The binder covers a face of its target built mostly from β-strands, with loops and a stretch of helix at the rim. That target is the transcription regulator AsnC/Lrp ligand binding domain-containing protein of Candidatus Bathyarchaeota, possibly just one domain of it. Nothing here comes from the bench: the structures and all changes in binding are computed.

Target sequence: MITAFILLTVKAGTDQKTIEKLRKYGEVKNVYEIYGAYDILARIEADSEEKIRKIQLDLEKDENVWSAQIVRVMSVWKKS

Starting minibinder, 83 residues: SNSAKSEEDLEMVAELAARLAAEFKREMEEEFPEALERPGYSLLMSPDVENKTVTLTDNFGISRTFEVDDEATLDAVERVLAQ

Structure prediction before any mutation:
Amino acid sequence: MITAFILLTVKAGTDQKTIEKLRKYGEVKNVYEIYGAYDILARIEADSEEKIRKIQLDLEKDENVWSAQIVRVMSVWKKS
Amino acid sequence: SNSAKSEEDLEMVAELAARLAAEFKREMEEEFPEALERPGYSLLMSPDVENKTVTLTDNFGISRTFEVDDEATLDAVERVLAQ
């Protein structure tokens, strides 16, 4: 499983519509409204990067979504 | 599988990611205001818990390193990523 976050900015007044859309993806585990540079944060757990990218691209097509940026979390201390 | 402690840790990591991504976005808007409008924009968050830093790298290779002084947040990052 890969953990990633999607950070969204949305058209004014469309936050709840976008949250409802996000909750329809099985990979989306939590959705929060936030303050500051972004309006919405969603946590994603998926078994491939392609699934994460597919969700991002689908969101970017939505007229209510101004931006949808992925933040992937990666361990840098892993040793072999 | 999931526990209440695990969810709290994930929320702390999410808040860190949002805060640092916002800072990264501000720097990108100053230097490359049109880059953030490209489809498929993504960031890789690479924590270095021993040095108390987090490096964000975008999908065009631009990187910035941020100091993270909050030990509770660093501990949450370590628990989430070490397991």
């Amino acid at each position: 499983m890969i953990t990633a976050f999607i950070l969204l900015t949305v058209k004014a007044g469309t936050d709840q519509k976008t949250i409802e859309k996000l909750r329809k993806y099985g990979e989306v585990k939590n959705v929060y409204e936030i303050y500051g540079a972004y309006d919405i944060l969603a946590r994603i757990e998926a078994d491939s990067e392609e699934k994460i990218r597919k969700i991002q691209l689908d969101l970017e097509k939505d007229e209510n979504v101004w931006s949808a940026q992925i933040v992937r979390v990666m361990s840098v201390w892993k040793k072999s | 599988s999931n526990s209440a402690k695990s969810e709290e840790d994930l929320e702390m990591v999410a808040e860190l990611a949002a805060r640092l991504a916002a800072e990264f976005k501000r720097e990108m808007e100053e230097e490359f205001p049109e880059a953030l409008e490209r489809p498929g924009y993504s960031l890789l968050m690479s924590p270095d818990v021993e040095n108390k830093t987090v490096t964000l790298t975008d999908n065009f290779g631009i990187s910035r390193t941020f100091e993270v002084d909050d030990e509770a947040t660093l501990d949450a990052v370590e628990r989430v990523l070490a397991q």

The binder lays its first helix across the target's sheet, pairs its first strand with the target strand running through Ile70 to Met74, and brings its third helix against target Val73. Every substitution is in the binder. Each mutant is made from and compared with the current lead, initially the starting design.

Does p.Leu10Arg/p.Lys25Tyr/p.Leu44Trp damage binding to the target?

Result: It does; predicted binding suffers badly. The mutant cannot be placed reliably on the target. In the lead, the binder's first helix sets Leu10 against target Arg43 and Lys25 against target Tyr38, while its strand residue Leu44 lies on target Arg72 and Met74. Arginine facing arginine could repel, and the new rings may crowd their sites, but the three effects cannot be separated.

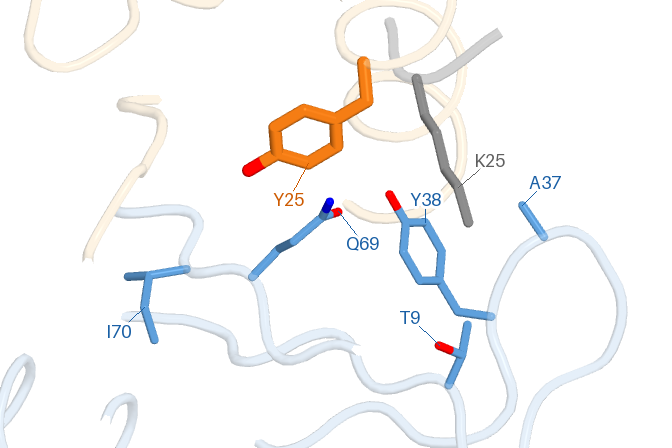
Binder p.Lys25Tyr near target Ala37, Tyr38 and Gln69, with the old side chain gray, the new one orange and target residues blue. The close-ups each come from a single predicted structure, whose polar contacts are dashed; a bond that most other predictions lack is treated as absent in the text.

How does p.Glu7Asp/p.Tyr41Trp/p.Met45Ile alter the interaction with the target?

Result: The predicted interaction is greatly diminished. Binder Glu7, in the first helix, forms a salt bridge with target Arg43 that the shorter aspartate fails to make. On the binder strand, Trp41 still meets target Gln56 and Gln69 but loses the backbone pairing with Ile70. Binder Ile45 keeps its pairing and adds contact with target Val71. The lost polar links are plausible causes, though neither is tested alone.

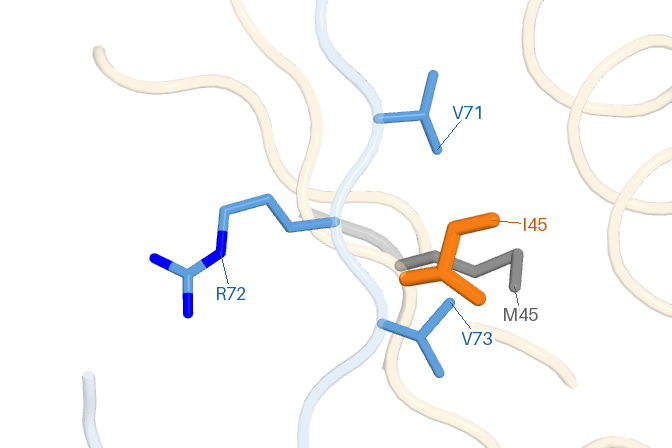
Binder p.Met45Ile beside target Val71, Arg72 and Val73.

Can I order p.Met45Val without worrying about losing binding?

Result: No, binding is predicted to drop. Like methionine, binder Val45 hydrogen-bonds through its backbone to target Arg72 and Met74 and rests on Val73, so the contacts do not explain the loss. A short side chain branched next to the backbone may simply fill this space less well.

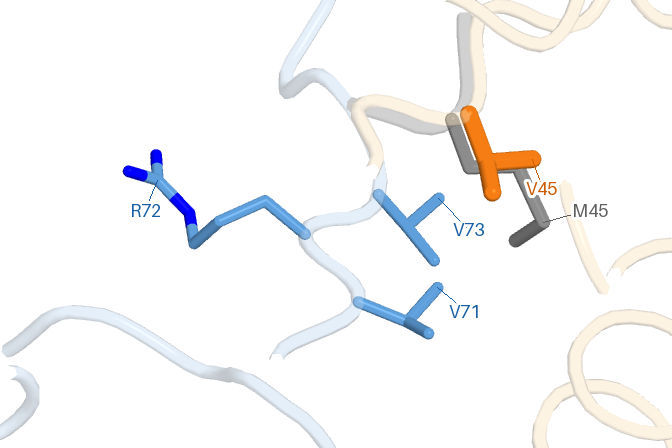
Binder p.Met45Val with target Val71, Arg72 and Val73.

Is p.Ala22Pro harmful to binding?

Result: It is; modelled binding suffers. Binder Ala22 only grazes target Ala37 and Tyr38, and proline sits more firmly against both, but binder Leu44 loses its contact with target Arg72. Proline cannot donate a backbone hydrogen bond, so it may distort the first helix and shift the fit elsewhere.

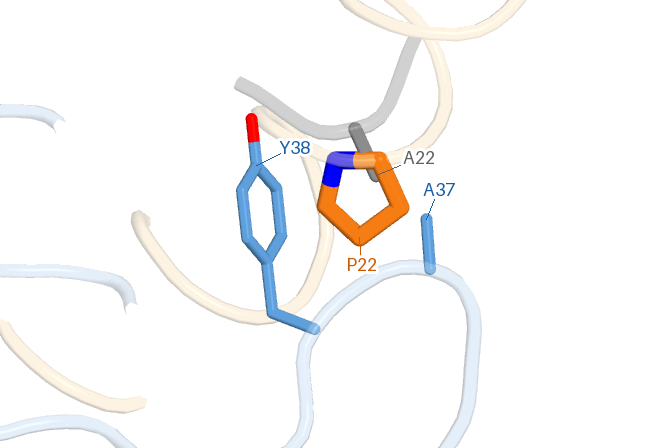
Binder p.Ala22Pro next to target Ala37 and Tyr38.

What does p.Leu10Ala/p.Ala17Tyr/p.Leu81Ala do to the interaction?

Result: It sharply diminishes the computed interaction. No dependable bound arrangement emerges. The mutant trims binder Leu10, which meets target Arg43, and third-helix Leu81, which meets target Val73 and Ser75. It also puts a large ring at binder position 17, where alanine faces target Phe5 and Val71. Crowding there is a reasonable but unproven explanation.

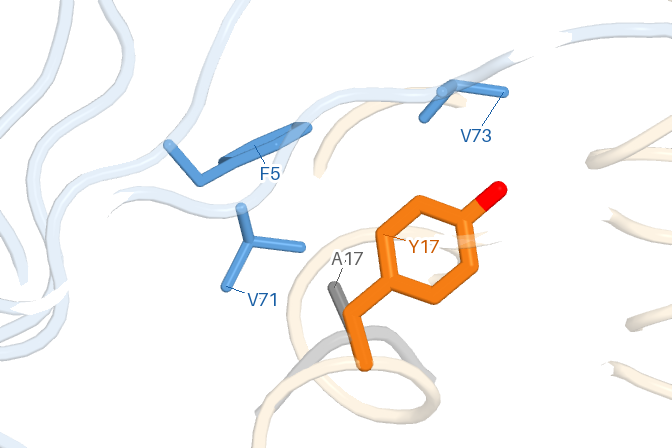
Binder p.Ala17Tyr among target Phe5, Val71 and Val73.

Could I order p.Ala14Ser/p.Lys25Ala/p.Ala82Leu and expect to keep binding?

Result: No, predicted binding falls steeply. Binder Ala14 touches target Phe5 and Leu41, whereas the more polar serine keeps only Phe5. Shortening binder Lys25 leaves little contact with target Tyr38, and binder position 82, in the third helix, makes no lasting contact either way. The salt bridge from binder Glu7 to target Arg43 also disappears, suggesting a looser first helix.

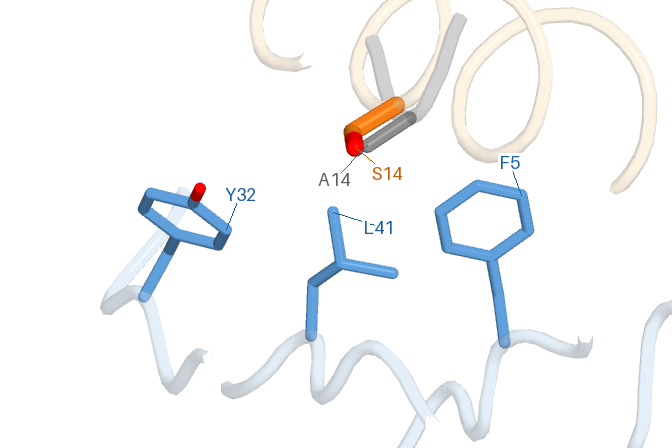
Binder p.Ala14Ser with target Phe5, Tyr32 and Leu41.

Does binding suffer with p.Ala21Leu/p.Glu27Arg/p.Asn59Thr?

Result: It does, and the predicted loss is large. The mutant's position on the target becomes uncertain. Of the original binder residues, only Ala21 has a steady partner, target Tyr38, and leucine may be too big for that close approach. Changes to the binder's helical Glu27 and loop Asn59 could instead act through its fold.

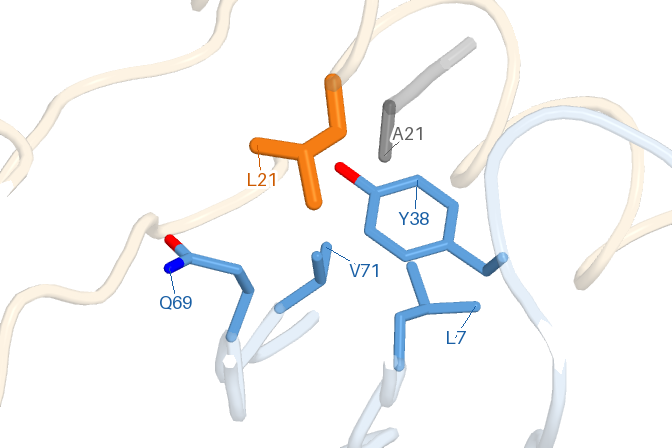
Binder p.Ala21Leu near target Leu7, Tyr38, Gln69 and Val71.

How is the interaction affected by p.Ala17Lys/p.Ala18Asn/p.Asp48Ser?

Result: It is predicted to be much weaker. The model finds no convincing complex. Binder Ala17 faces target Phe5 and Val71, and binder Ala18 brushes target Leu7, Ile34, Tyr38 and Leu41. Burying a charge and an amide in this oily patch is probably costly. Binder Asp48, on the first strand, has no steady target partner to lose.

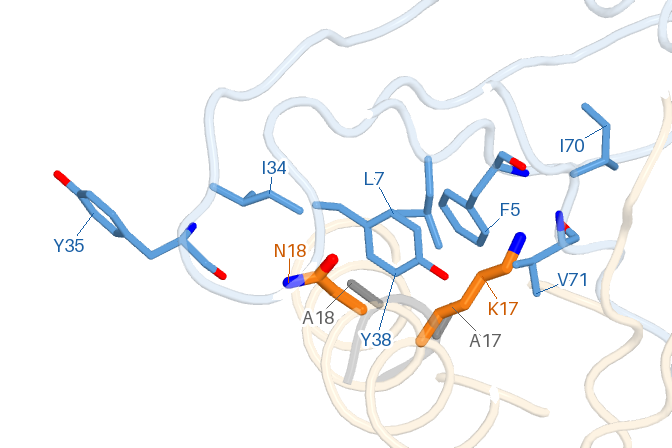
Binder p.Ala17Lys/p.Ala18Asn, laid onto the earlier design's pose, near target Phe5, Leu7, Ile34, Tyr38 and Val71.

Is p.Met45Tyr safe to order if I want to retain binding?

Result: No, binding is expected to drop severely. This substitution alone leaves the binder without a credible placement. Methionine can bend against target Val73 while its backbone pairs with target Arg72 and Met74. A rigid aromatic ring probably cannot fit without disturbing that pairing.

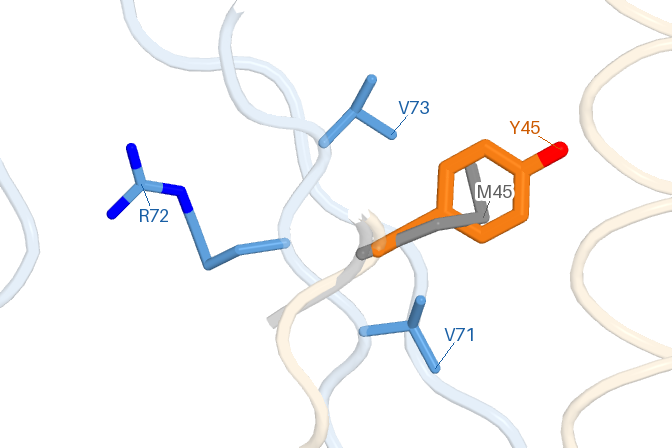
Binder p.Met45Tyr alongside target Val71, Arg72 and Val73.

Does p.Leu81Ala damage binding?

Result: It doesn't; predicted binding improves. Binder Leu81 lies against target Val73 and Ser75, while alanine meets Val73 and Met74, and neighbouring binder Val80 now reaches target Val73 too. The smaller side chain seems to let the third helix settle closer. Its presence in the earlier triple mutant was therefore probably not the trouble. This mutant becomes the current lead.

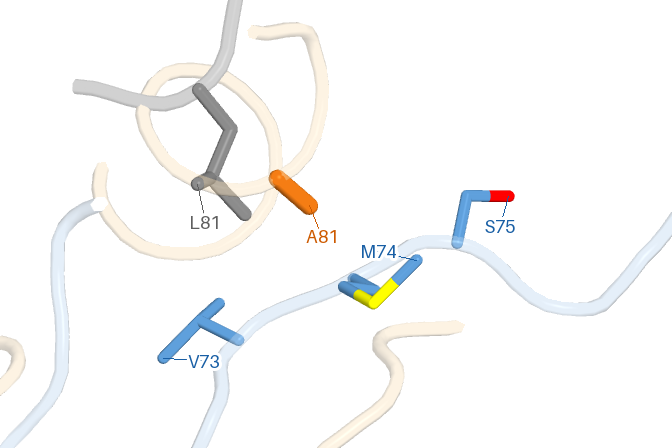
Binder p.Leu81Ala with target Val73, Met74 and Ser75.

How does p.Ala17Thr/p.Lys25Tyr/p.Ser46Glu change the interaction?

Result: The modelled interaction is greatly diminished. Binder Thr17 presses on target Phe5 and Val71, where the lead's alanine makes only light contact. Binder Tyr25 meets target Gln69, giving up lysine's contact with Tyr38 and hydrogen bond to the Ala37 backbone. On the binder strand, Glu46 touches target Met74 but lacks serine's hydrogen bond to its backbone. Binder Glu11 gains target Tyr32, yet binder Ala21, Tyr41 and Val80 each lose a contact, suggesting a broadly shifted fit.

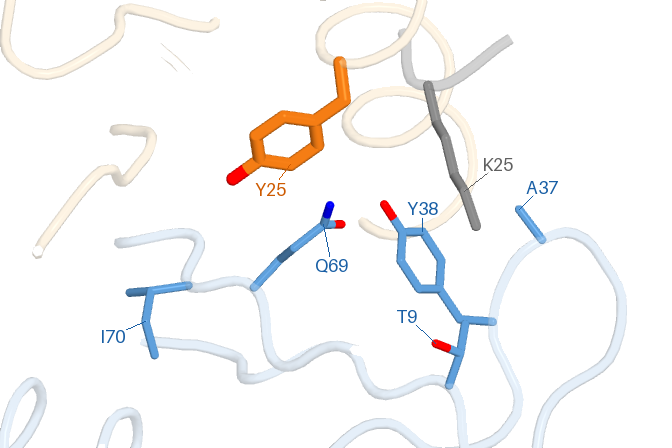
Binder p.Lys25Tyr near target Ala37, Tyr38, Gln69 and Ile70.

Can I order p.Lys5Pro/p.Leu10Tyr/p.Ala18Ile without risking binding?

Result: Yes, the prediction is that binding improves. Binder Tyr10 keeps leucine's contact with target Arg43, adds Thr3 and hydrogen-bonds to Glu45. Binder Ile18 fits against target Ile34 and Leu41, which alanine only skims. In the binder's opening loop, Pro5 gives up faint contacts with target Thr3 and Glu45. Binder Met45 also gains target Val71, and binder Val80 gains target Thr3. Fuller packing may explain the gain, though no single substitution can claim it. All three join the current lead.

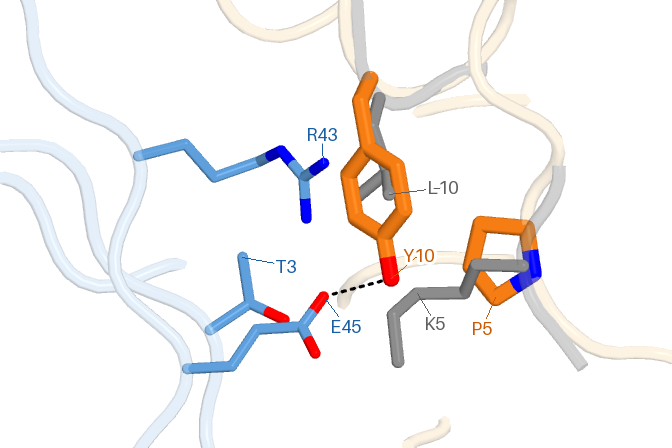
Binder p.Lys5Pro/p.Leu10Tyr with target Thr3, Arg43 and Glu45.

Does p.Met45Leu weaken binding?

Result: It doesn't; computed binding is about stable. Binder Leu45 preserves the backbone pairing and the contact with target Val71, and adds target Val73. Binder Lys25 also hydrogen-bonds to the target's Ala37 backbone. Leucine may suit the site because it is close to methionine in size and, unlike valine or isoleucine, branches away from the backbone. With no clear gain, the lead keeps methionine.

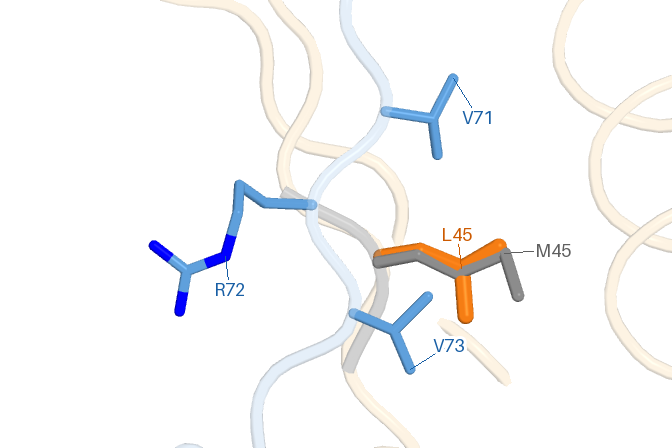
Binder p.Met45Leu beside target Val71, Arg72 and Val73.

What effect does p.Glu11Leu/p.Ala14Arg/p.Glu78Asp have on the interaction?

Result: It leaves the predicted interaction essentially unaltered. Binder Arg14 retains target Phe5 and Leu41 and reaches Tyr32, perhaps because its long stem provides nonpolar contact while the charge stays exposed. Binder position 11 merely grazes target Tyr32 either way, and third-helix Asp78 loses glancing contacts with target Ser75 and Trp77. Binder Val13 gains target Val73 and binder Ala17 gains target Phe5, without net benefit. The lead is unchanged.

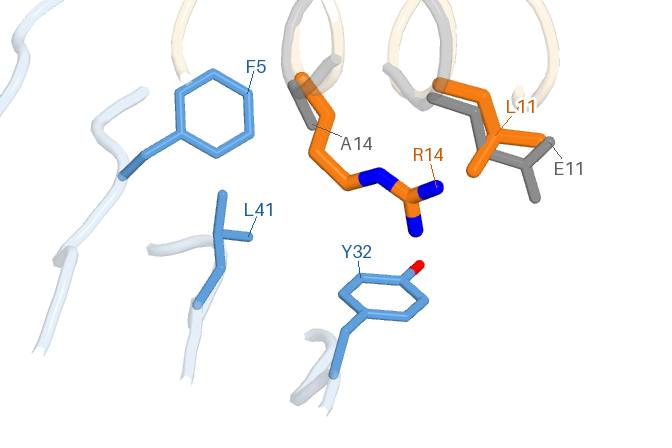
Binder p.Glu11Leu/p.Ala14Arg with target Phe5, Tyr32 and Leu41.

Could I order p.Tyr10Phe without losing binding?

Result: Yes, predicted binding holds roughly steady. Removing the hydroxyl ends the hydrogen bond to target Glu45, but the binder's ring still lies against target Thr3 and Arg43. That bond apparently adds little, perhaps because water serves the glutamate equally well. Tyrosine stays in the lead.

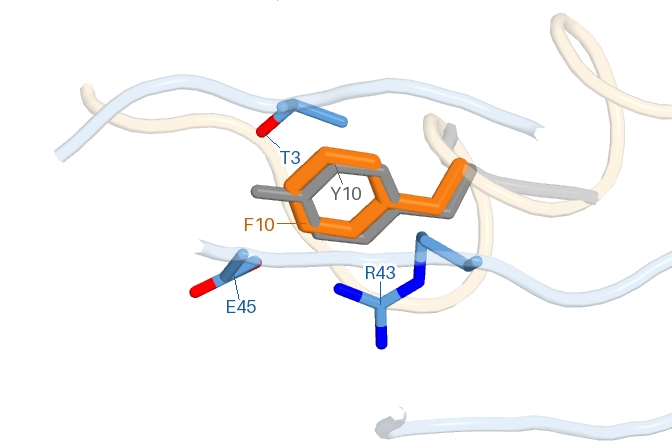
Binder p.Tyr10Phe near target Thr3, Arg43 and Glu45.

Is binding damaged by p.Ala14Gly/p.Ser46Val/p.Ala81Thr?

Result: It is; predicted binding declines. Binder Gly14 all but loses target Phe5 and Leu41, and glycine tends to loosen helices. Binder Val46 trades serine's hydrogen bond to the target's Met74 backbone for contact with Val76. Binder Thr81 keeps alanine's partners, and binder Ala17 gains target Val71. The first two substitutions are the more visible suspects, although neither is isolated.

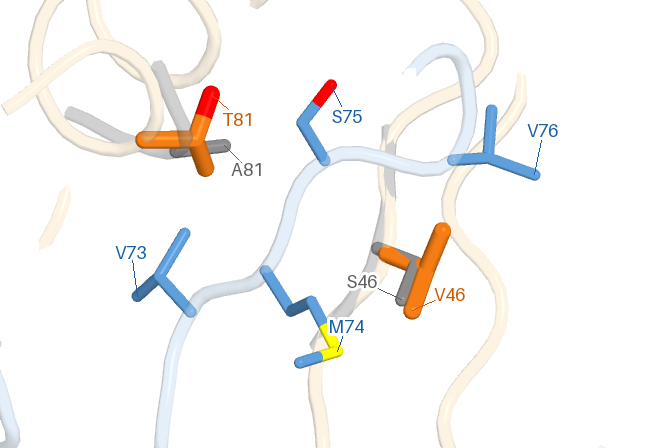
Binder p.Ser46Val/p.Ala81Thr with target Val73, Met74, Ser75 and Val76.

How does p.Gly40Lys/p.Leu44Ser/p.Ala81Thr alter the interaction?

Result: The computed interaction is strongly diminished. In the loop before the binder strand, Lys40 keeps glycine's backbone hydrogen bond to target Glu60 and touches target Leu57 and Arg53, but brings its positive charge close to that arginine. Binder Ser44 keeps target Met74 but loses Arg72, binder Thr81 loses target Ser75, and binder Met45 loses target Val71. Repulsion and thinner packing may both contribute.

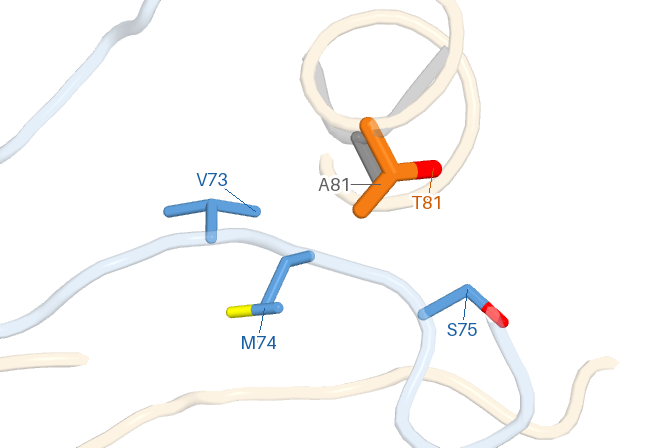
Binder p.Ala81Thr beside target Val73, Met74 and Ser75.

The best design overall carries p.Lys5Pro/p.Leu10Tyr/p.Ala18Ile/p.Leu81Ala. It is predicted to bind far better than the starting design, with a confidently modelled interface.

Final sequence: SNSAPSEEDYEMVAELAIRLAAEFKREMEEEFPEALERPGYSLLMSPDVENKTVTLTDNFGISRTFEVDDEATLDAVERVAAQ

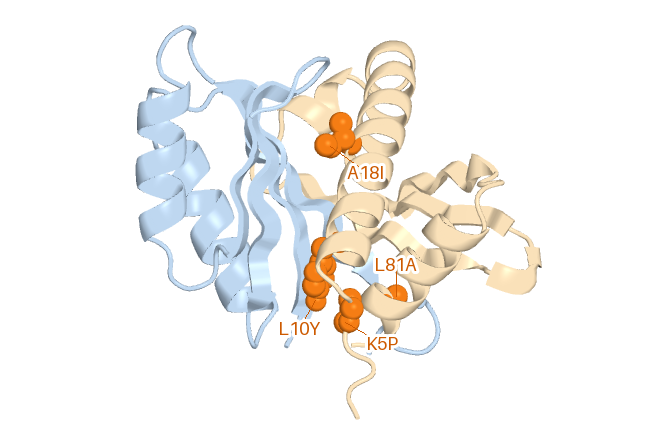
The final complex, with the target pale blue, the binder pale orange and side chains that differ from the start as orange spheres.

What does this target want from a binder?

The predictions favor a binder strand, residues 41 to 46, paired with the target backbone from Ile70 to Met74. They favor methionine or leucine at binder position 45, and disfavor valine or tyrosine there. The best design keeps binder Leu44 over target Arg72 and Met74, Ser46 bonded to the target backbone, and Gly40 at target Glu60. In the third helix, alanine is preferred to leucine at binder position 81, with Val80 beside it on target Val73.

Along the first helix, the favored design has binder Glu7 paired with target Arg43, an aromatic ring at position 10, and nonpolar Val13, Ala14 and Ile18 over target Phe5, Ile34 and Leu41. The hydroxyl at binder position 10 is dispensable, and position 14 can accept arginine. Proline at binder position 22 is disfavored. On weaker evidence, drawn from combined substitutions, the predictions also argue against enlarging binder Ala17 or Ala21, replacing Lys25, putting polar groups into the oily patch, or placing positive charges near target Arg43 and Arg53.